Engineer: The binder, a nanobody, covers a helix and the neighbouring strands of a transcriptional repressor from Actinomycetota.

The target sequence, possibly one domain of that protein, is: MTASGRRPTRQQAAVVAYLGETGDFVSAQELHARMRAAGNSIGLATVYRSLAALATEGALDVLRTDDGEAVYRQCSTDHHHHLVCRTCGRTVEVAGPTVETWAERVAGEHGFRDVRHTVEIVGTCATC

The starting nanobody is: EVQLVESGGGLVQAGGSLRLSCVASGILASDNPMAWYRQPPGNERDWVATIIGEKIEYADSVKGRFTVSRDNAKNTLYLQMNSLEPEDTATYYCWDMKRDIWGQGTLVTVSS

Predicted structure:
């Protein structure tokens, strides 16, 4: 089932499966190349459409590289923090264990468990 | 940052034609994957066409009536729409698939 509750197509399910194997952010072209190397005959246009649909449903994390290319990762329970340029959209994944420790402490103080958080830091990159 | 601006929409009689333009504000590589989608009133976005390199694919509902072309010198993607039907009424969006960026859309209304 997708995040929308709609049954995924066979091709969408394959995209999710291959995306989950690495855990890294990958472009549609990189994912397509991996799927082709493993014997899947999926077309590149289908990979792009599947990734966009899954991302729209909230099933994927999406970042942009320095040149603006979208890269995708299967959503994870791991905490992730992003630094985003408000002008060009450049996005950098950053590590922030202090934010994680704070979030867990606050949640515990209010009786929550299995918490998730995201932190998005918005600024202006050096080339802007 | 690449921004996309669609234009060319308007009111047209059934059987008529329109050409939509999607102008990119930055450099758009000639092999950059691009697509046209449309959103009929009260409905979800539907795929219309995809262009990757020289390969163009169309949805069955528009095949033979719509033509995609690209002018790389102008960073512009076109959608030529012929033999328009009332069912083609929608807001049309272009999509930079590589960057996952959408334009604001241009409204096409086909009257019977």
């Amino acid at each position: 089932m997708t995040a929308s509750g709609r049954r995924p197509t066979r091709q969408q399910a394959a995209v999710v499966a291959y995306l989950g194997e690495t855990g890294d952010f990958v472009s549609a072209q990189e994912l397509h190349a991996r799927m082709r190397a493993a014997g899947n005959s999926i077309g590149l246009a289908t990979v792009y459409r599947s990734l966009a649909a899954l991302a729209t449903e909230g099933a994927l994390d999406v970042l942009r590289t320095d040149d603006g290319e979208a890269v995708y990762r299967q959503c994870s329970t791991d905490h992730h923090h992003h630094l985003v340029c408000r002008t060009c959209g450049r996005t950098v994944e950053v590590a922030g264990p202090t934010v994680e420790t704070w979030a867990e402490r606050v949640a515990g103080e209010h009786g929550f468990r299995d918490v998730r958080h995201t932190v998005e830091i918005v600024g202006t990159c050096a080339t802007c | 940052e690449v921004q996309l601006v669609e234009s060319g929409g308007g009111l047209v009689q059934a059987g008529g034609s329109l050409r939509l333009s999607c102008v990119a504000s930055g450099i758009l590589a000639s092999d950059n994957p691009m697509a046209w989608y449309r959103q009929p009133p009260g409905n979800e976005r539907d795929w219309v066409a995809t262009i990757i390199g020289e390969k163009i694919e169309y949805a069955d509902s528009v095949k033979g009536r719509f033509t995609v072309s690209r002018d790389n010198a102008k960073n512009t993607l076109y959608l030529q729409m012929n033999s328009l039907e009332p069912e083609d009424t929608a807001t049309y969006y272009c999509w930079d698939m590589k960057r996952d960026i959408w334009g604001q859309g241009t409204l096409v209304t086909v009257s019977s």

How do they meet?

Analyst: Numbering each chain sequentially, binder residues P33, W47, I52, W95 and M97 lie against the target helix, and binder E57 forms a salt bridge with its R49. CDR3 positions 98 to 100 hydrogen-bond through their backbone to target R64 and A70 in the strands. All structures and outcomes here are computed, not measured by experiment. Each candidate is made from and compared with the baseline, the best design so far.

Engineer: Would I101N, in CDR3, disrupt binding to the target?

Analyst: No, predicted binding looks undisturbed. Isoleucine only grazes target R64, and asparagine makes no lasting contact. Binder R99 gains a hydrogen bond to the backbone of target D67, without evident benefit, so the baseline stays.

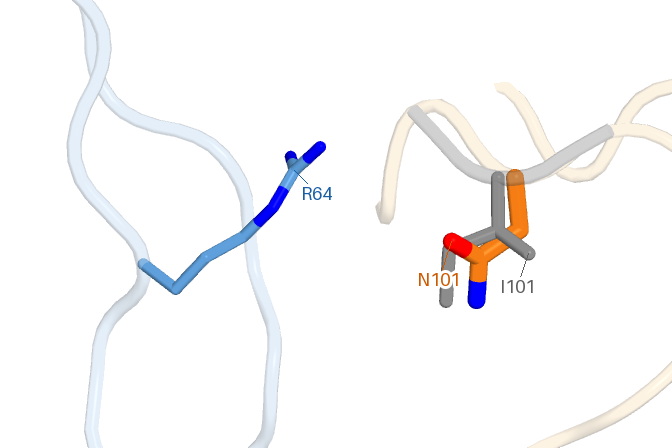
I101N beside target R64, with the old side chain gray, the new one orange and target residues blue. In every panel, a dashed line is a polar contact in that particular model; some don't hold up in repeat predictions, and the text doesn't count them.

Engineer: Would P33L, in CDR1, likely compromise the binder's hold?

Analyst: Yes, the predicted hold is far weaker. Proline rests against target Y48, whereas the leucine candidate has no reliable bound arrangement. Proline's ring may help shape the loop, though the contacts don't establish a cause.

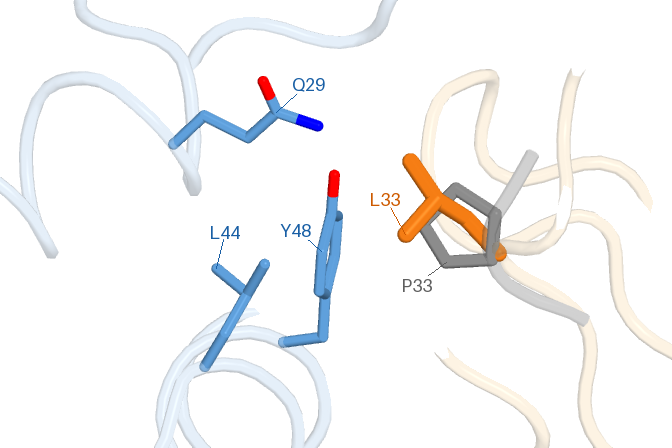
P33L laid onto the earlier design's pose, near target Q29, L44 and Y48.

Engineer: Judge D100H, in CDR3: does binding drop?

Analyst: No, predicted binding climbs. Aspartate offers only a backbone hydrogen bond to target R64. Histidine keeps it, packs against target V62 and Y72, and hydrogen-bonds to Y72. A ring with polar nitrogens seems to suit a patch that combines nonpolar surface with a tyrosine. D100H joins the baseline.

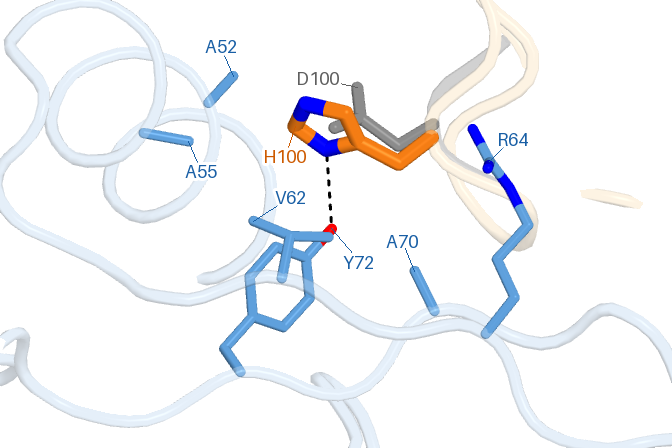
D100H among target V62, R64, A70 and Y72.

Engineer: Would M97I, in CDR3, disrupt binding?

Analyst: Yes, binding is predicted to be severely disrupted. Methionine lies against target Y48, and with isoleucine no convincing complex emerges. Branching beside the backbone may prevent the fit that a flexible chain achieves.

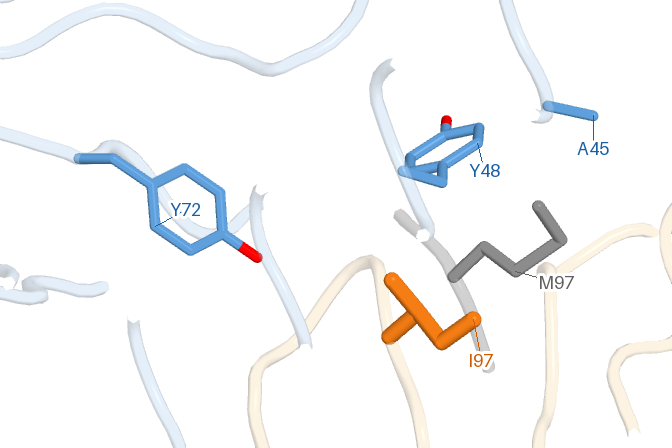
M97I near target A45, Y48 and Y72.

Engineer: Would T50R, in CDR2, compromise the hold?

Analyst: Yes, a large loss is expected. Threonine just brushes target A45 and R49, and the arginine candidate cannot be placed with confidence. A long, positive side chain might crowd the helix and repel R49.

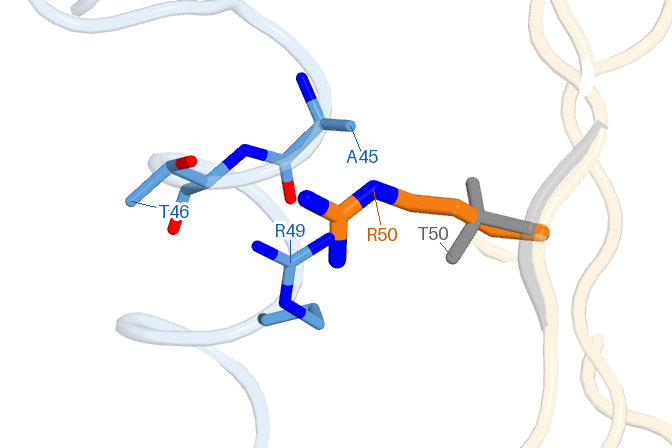
T50R laid onto the earlier design's pose, near target A45, T46 and R49.

Engineer: Judge R99Y, in CDR3: does binding drop?

Analyst: Yes, predicted binding drops sharply. Arginine's backbone hydrogen-bonds to target R64, while tyrosine leaves the binding mode uncertain. Tyrosine has the same backbone, so that contact doesn't explain the loss.

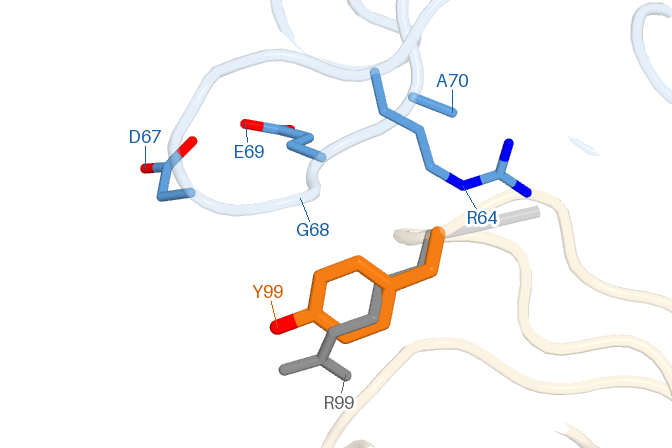
R99Y near target R64, D67, G68 and E69.

Engineer: Would P33V disrupt binding?

Analyst: No, modelled binding is about the same. Valine, compact and nonpolar like proline, takes over the packing against target Y48. The proline ring therefore appears dispensable, but with no gain, the baseline keeps it.

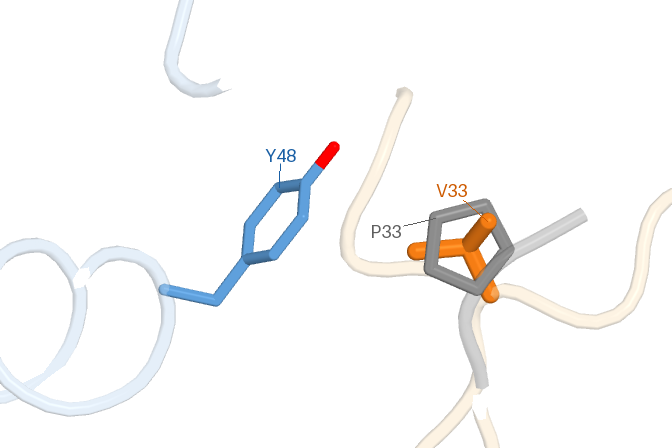
P33V beside target Y48.

Engineer: Would R99D likely compromise the hold?

Analyst: Yes, the computed hold is much poorer. In place of a complex with a backbone bond to target R64, there is no dependable arrangement. A negative charge may be unwelcome near the target's acidic D67 and E69.

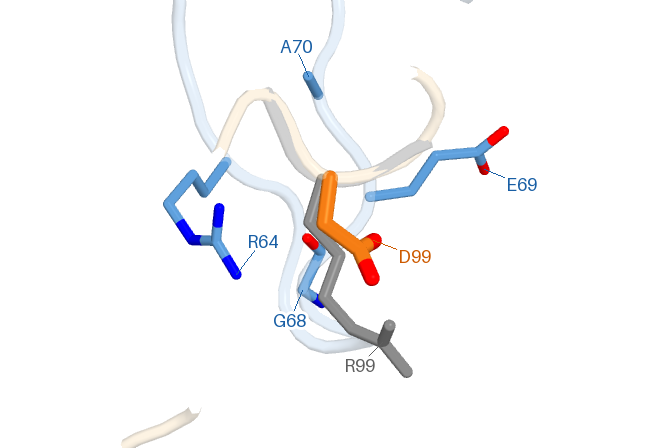
R99D near target R64, G68, E69 and A70.

Engineer: Does binding drop with L28F, in CDR1?

Analyst: No, it is predicted to hold steady. Neither side chain keeps in contact with the target, so the added ring apparently has nothing to cover. The baseline retains leucine.

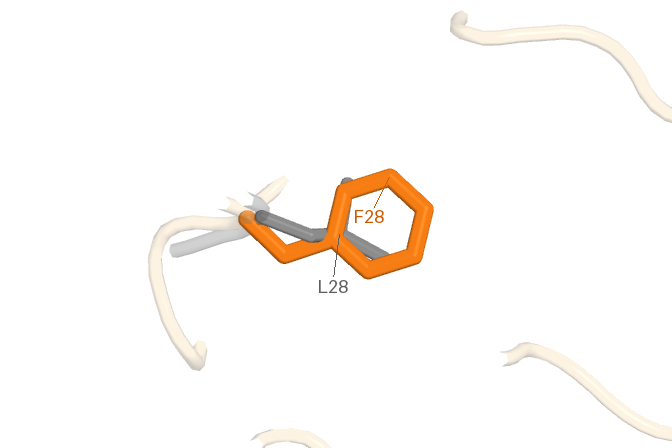
L28F, with no target residue close enough to be drawn.

Engineer: Would P33F disrupt binding?

Analyst: No, predicted binding looks undisturbed. Phenylalanine preserves the contact with target Y48 and also reaches Q29 and L44, yet brings no advantage, so proline stays. Since both valine and phenylalanine are tolerated, size alone cannot explain the leucine result.

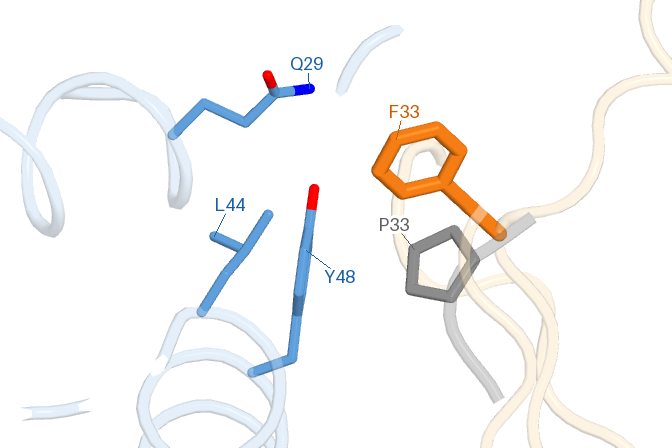
P33F beside target Q29, L44 and Y48.

Engineer: Would R99H compromise the hold?

Analyst: Unlikely; the modelled hold stays about the same. Histidine retains the backbone bond to target R64 and leans on G68. Arginine's positive charge seems unnecessary here, though the baseline is unchanged.

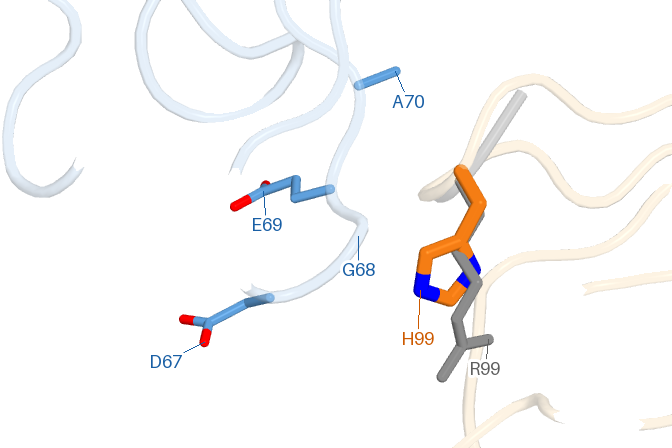
R99H near target D67, G68, E69 and A70.

Engineer: Judge I52T, in CDR2: does binding drop?

Analyst: Yes, predicted binding falls steeply. Isoleucine covers target L44, A45 and Y48, a hydrophobic patch on the helix, and threonine yields no trustworthy placement. Being smaller and polar, it probably covers that patch poorly.

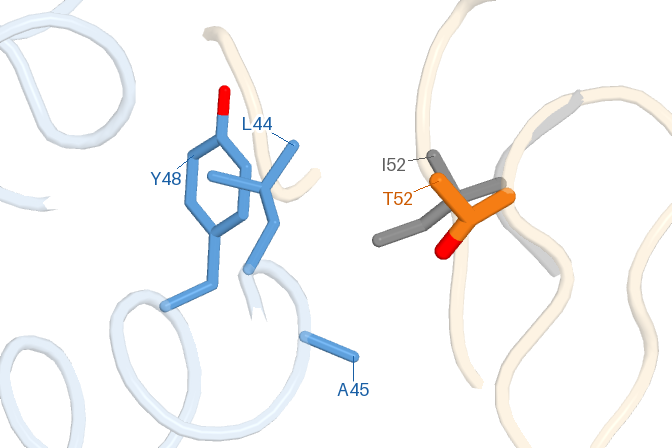
I52T beside target L44, A45 and Y48.

Engineer: Would H100V disrupt binding?

Analyst: Yes, predicted binding weakens. Valine keeps the backbone bond to target R64 and touches A70, but gives up histidine's packing against V62 and Y72 and its hydrogen bond to Y72. Binder W95 also loses contact with target Y48. This suggests that a small nonpolar group cannot replace the polar ring.

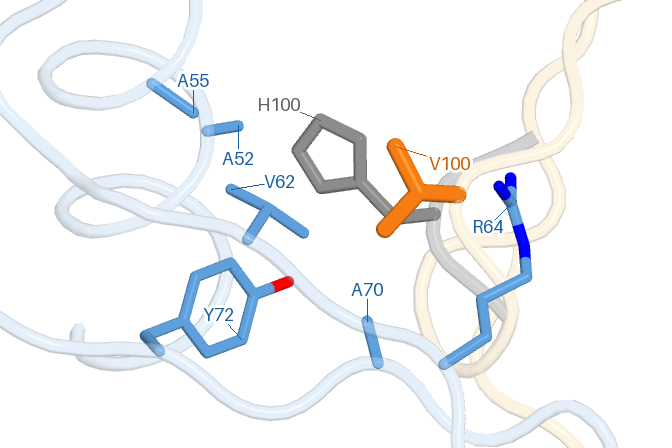
H100V among target V62, R64, A70 and Y72.

Engineer: Would M97F likely compromise the hold?

Analyst: Yes, the hold is expected to suffer badly. Methionine's packing against target Y48 gives way to an unresolved binding mode. Aromatic rings can pair well, but a broad, rigid one may not fit this space.

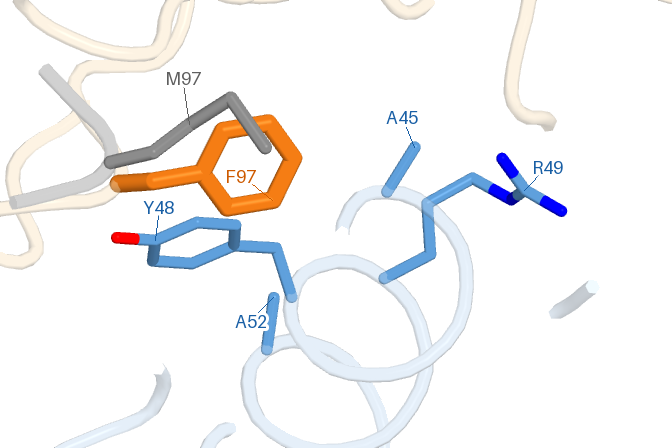
M97F near target A45, Y48, R49 and A52.

Engineer: Judge K98R, in CDR3: does binding drop?

Analyst: No, it is predicted to climb. Like lysine, arginine lies against target E69 and shares a backbone-to-backbone hydrogen bond with A70. It adds a salt bridge to D67 in the target's loop. The charge is the same, so longer reach and a broader charged tip probably make the difference. K98R joins D100H in the baseline.

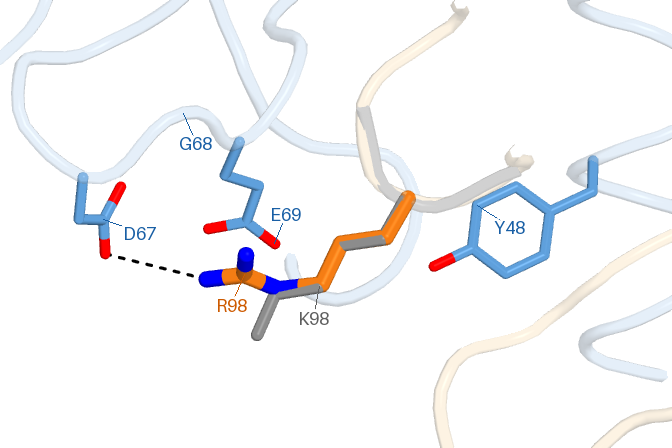
K98R near target Y48, D67, G68 and E69.

Engineer: Would R99M disrupt binding?

Analyst: No, computed binding hardly changes. Methionine maintains the backbone bond to target R64 and adds contact with G68, which fits a position working mainly through its backbone. Arginine stays.

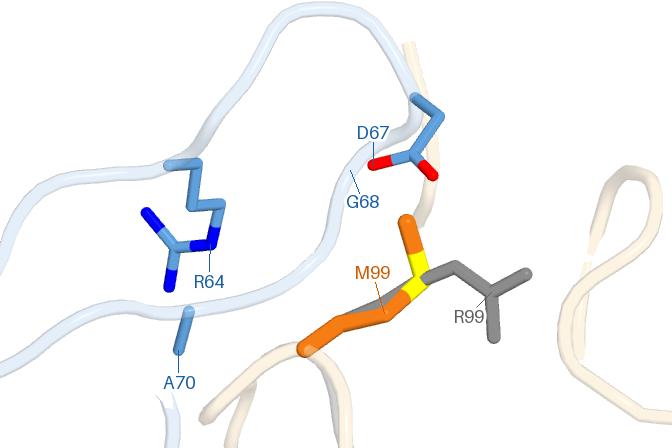
R99M near target R64, D67, G68 and A70.

Engineer: Would R99Q compromise the hold?

Analyst: Unlikely; the predicted hold is similar, and the backbone bond to target R64 persists. Binder R98 gains a hydrogen bond to the backbone of target D67, and binder I101 settles against target R64. These bring no clear advantage, so the mutation is not carried forward.

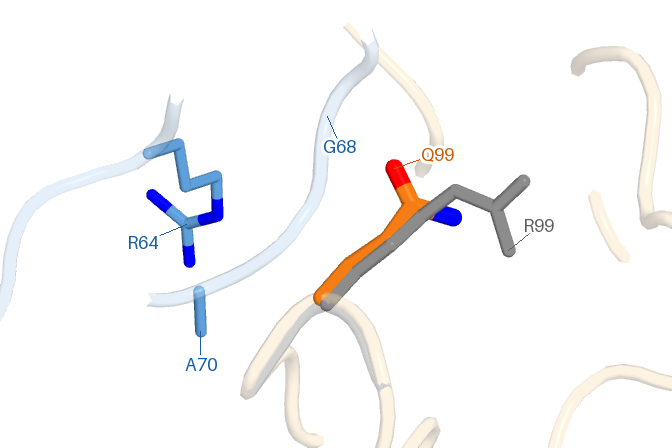
R99Q near target R64, G68 and A70.

Engineer: Does binding drop with M97L?

Analyst: Yes, modelled binding drops greatly. Where methionine meets target Y48, leucine gives no credible complex. Isoleucine, phenylalanine and leucine are all hydrophobic, so the likely requirement is methionine's slender, unbranched shape.

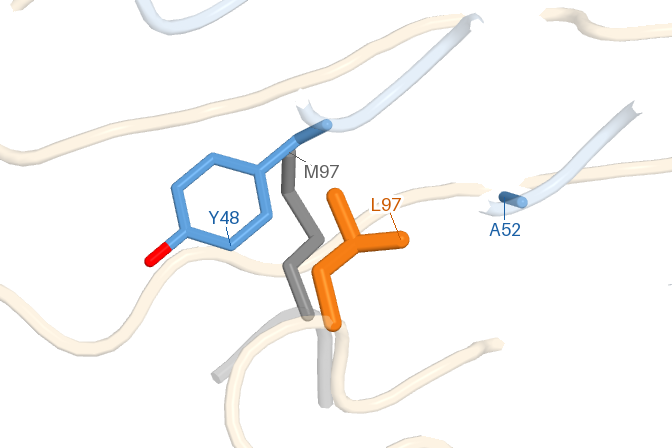
M97L beside target Y48 and A52.

Engineer: Would W95F, in CDR3, disrupt binding?

Analyst: No, it is predicted to enhance binding. Tryptophan contacts target Y48 and A52, while phenylalanine keeps only A52. The smaller ring may sit more comfortably against the helix, but the contacts alone don't explain the gain. W95F enters the baseline.

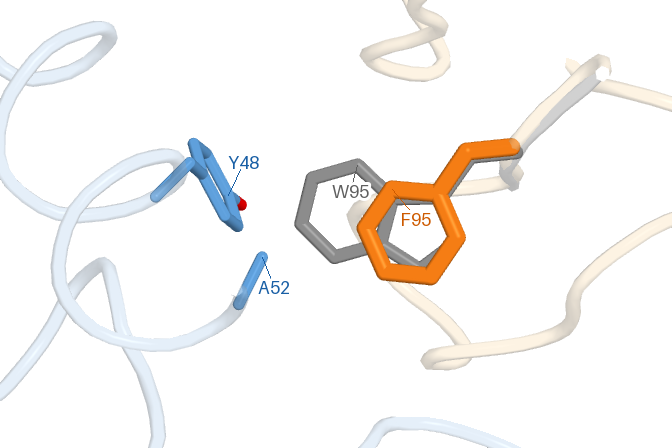
W95F beside target Y48 and A52.

Engineer: Which design is best overall?

Analyst: The W95F/K98R/D100H nanobody, with a confidently modelled interface and far better predicted binding than the start.

Its sequence is: EVQLVESGGGLVQAGGSLRLSCVASGILASDNPMAWYRQPPGNERDWVATIIGEKIEYADSVKGRFTVSRDNAKNTLYLQMNSLEPEDTATYYCFDMRRHIWGQGTLVTVSS

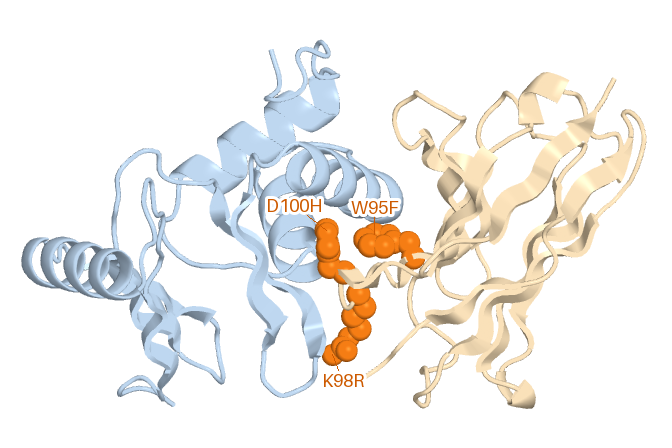
The whole final complex, with the target pale blue, the binder pale orange and the W95F/K98R/D100H side chains as orange spheres.

Engineer: What does this target want from a binder?

Analyst: Along the helix, the predictions favor closely fitted nonpolar side chains: binder I52 over target L44, A45 and Y48, flexible M97 against target Y48, and F95 against target A52. Framework W47 rests on target R49, though no candidate tests it. Binder position 33 accepts proline, valine or phenylalanine.

Along the strands, they favor backbone hydrogen bonds from binder positions 98 to 100, with arginine at 98 reaching target D67 and histidine at 100 meeting target V62 and Y72. Binder position 99 accepts arginine, histidine, methionine or glutamine, and the mutations tried at 28 and 101 matter little.

In the binder, the predictions argue against leucine at 33, arginine at 50, threonine at 52, branched or aromatic replacements at 97, tyrosine or aspartate at 99, and trading histidine for valine at 100.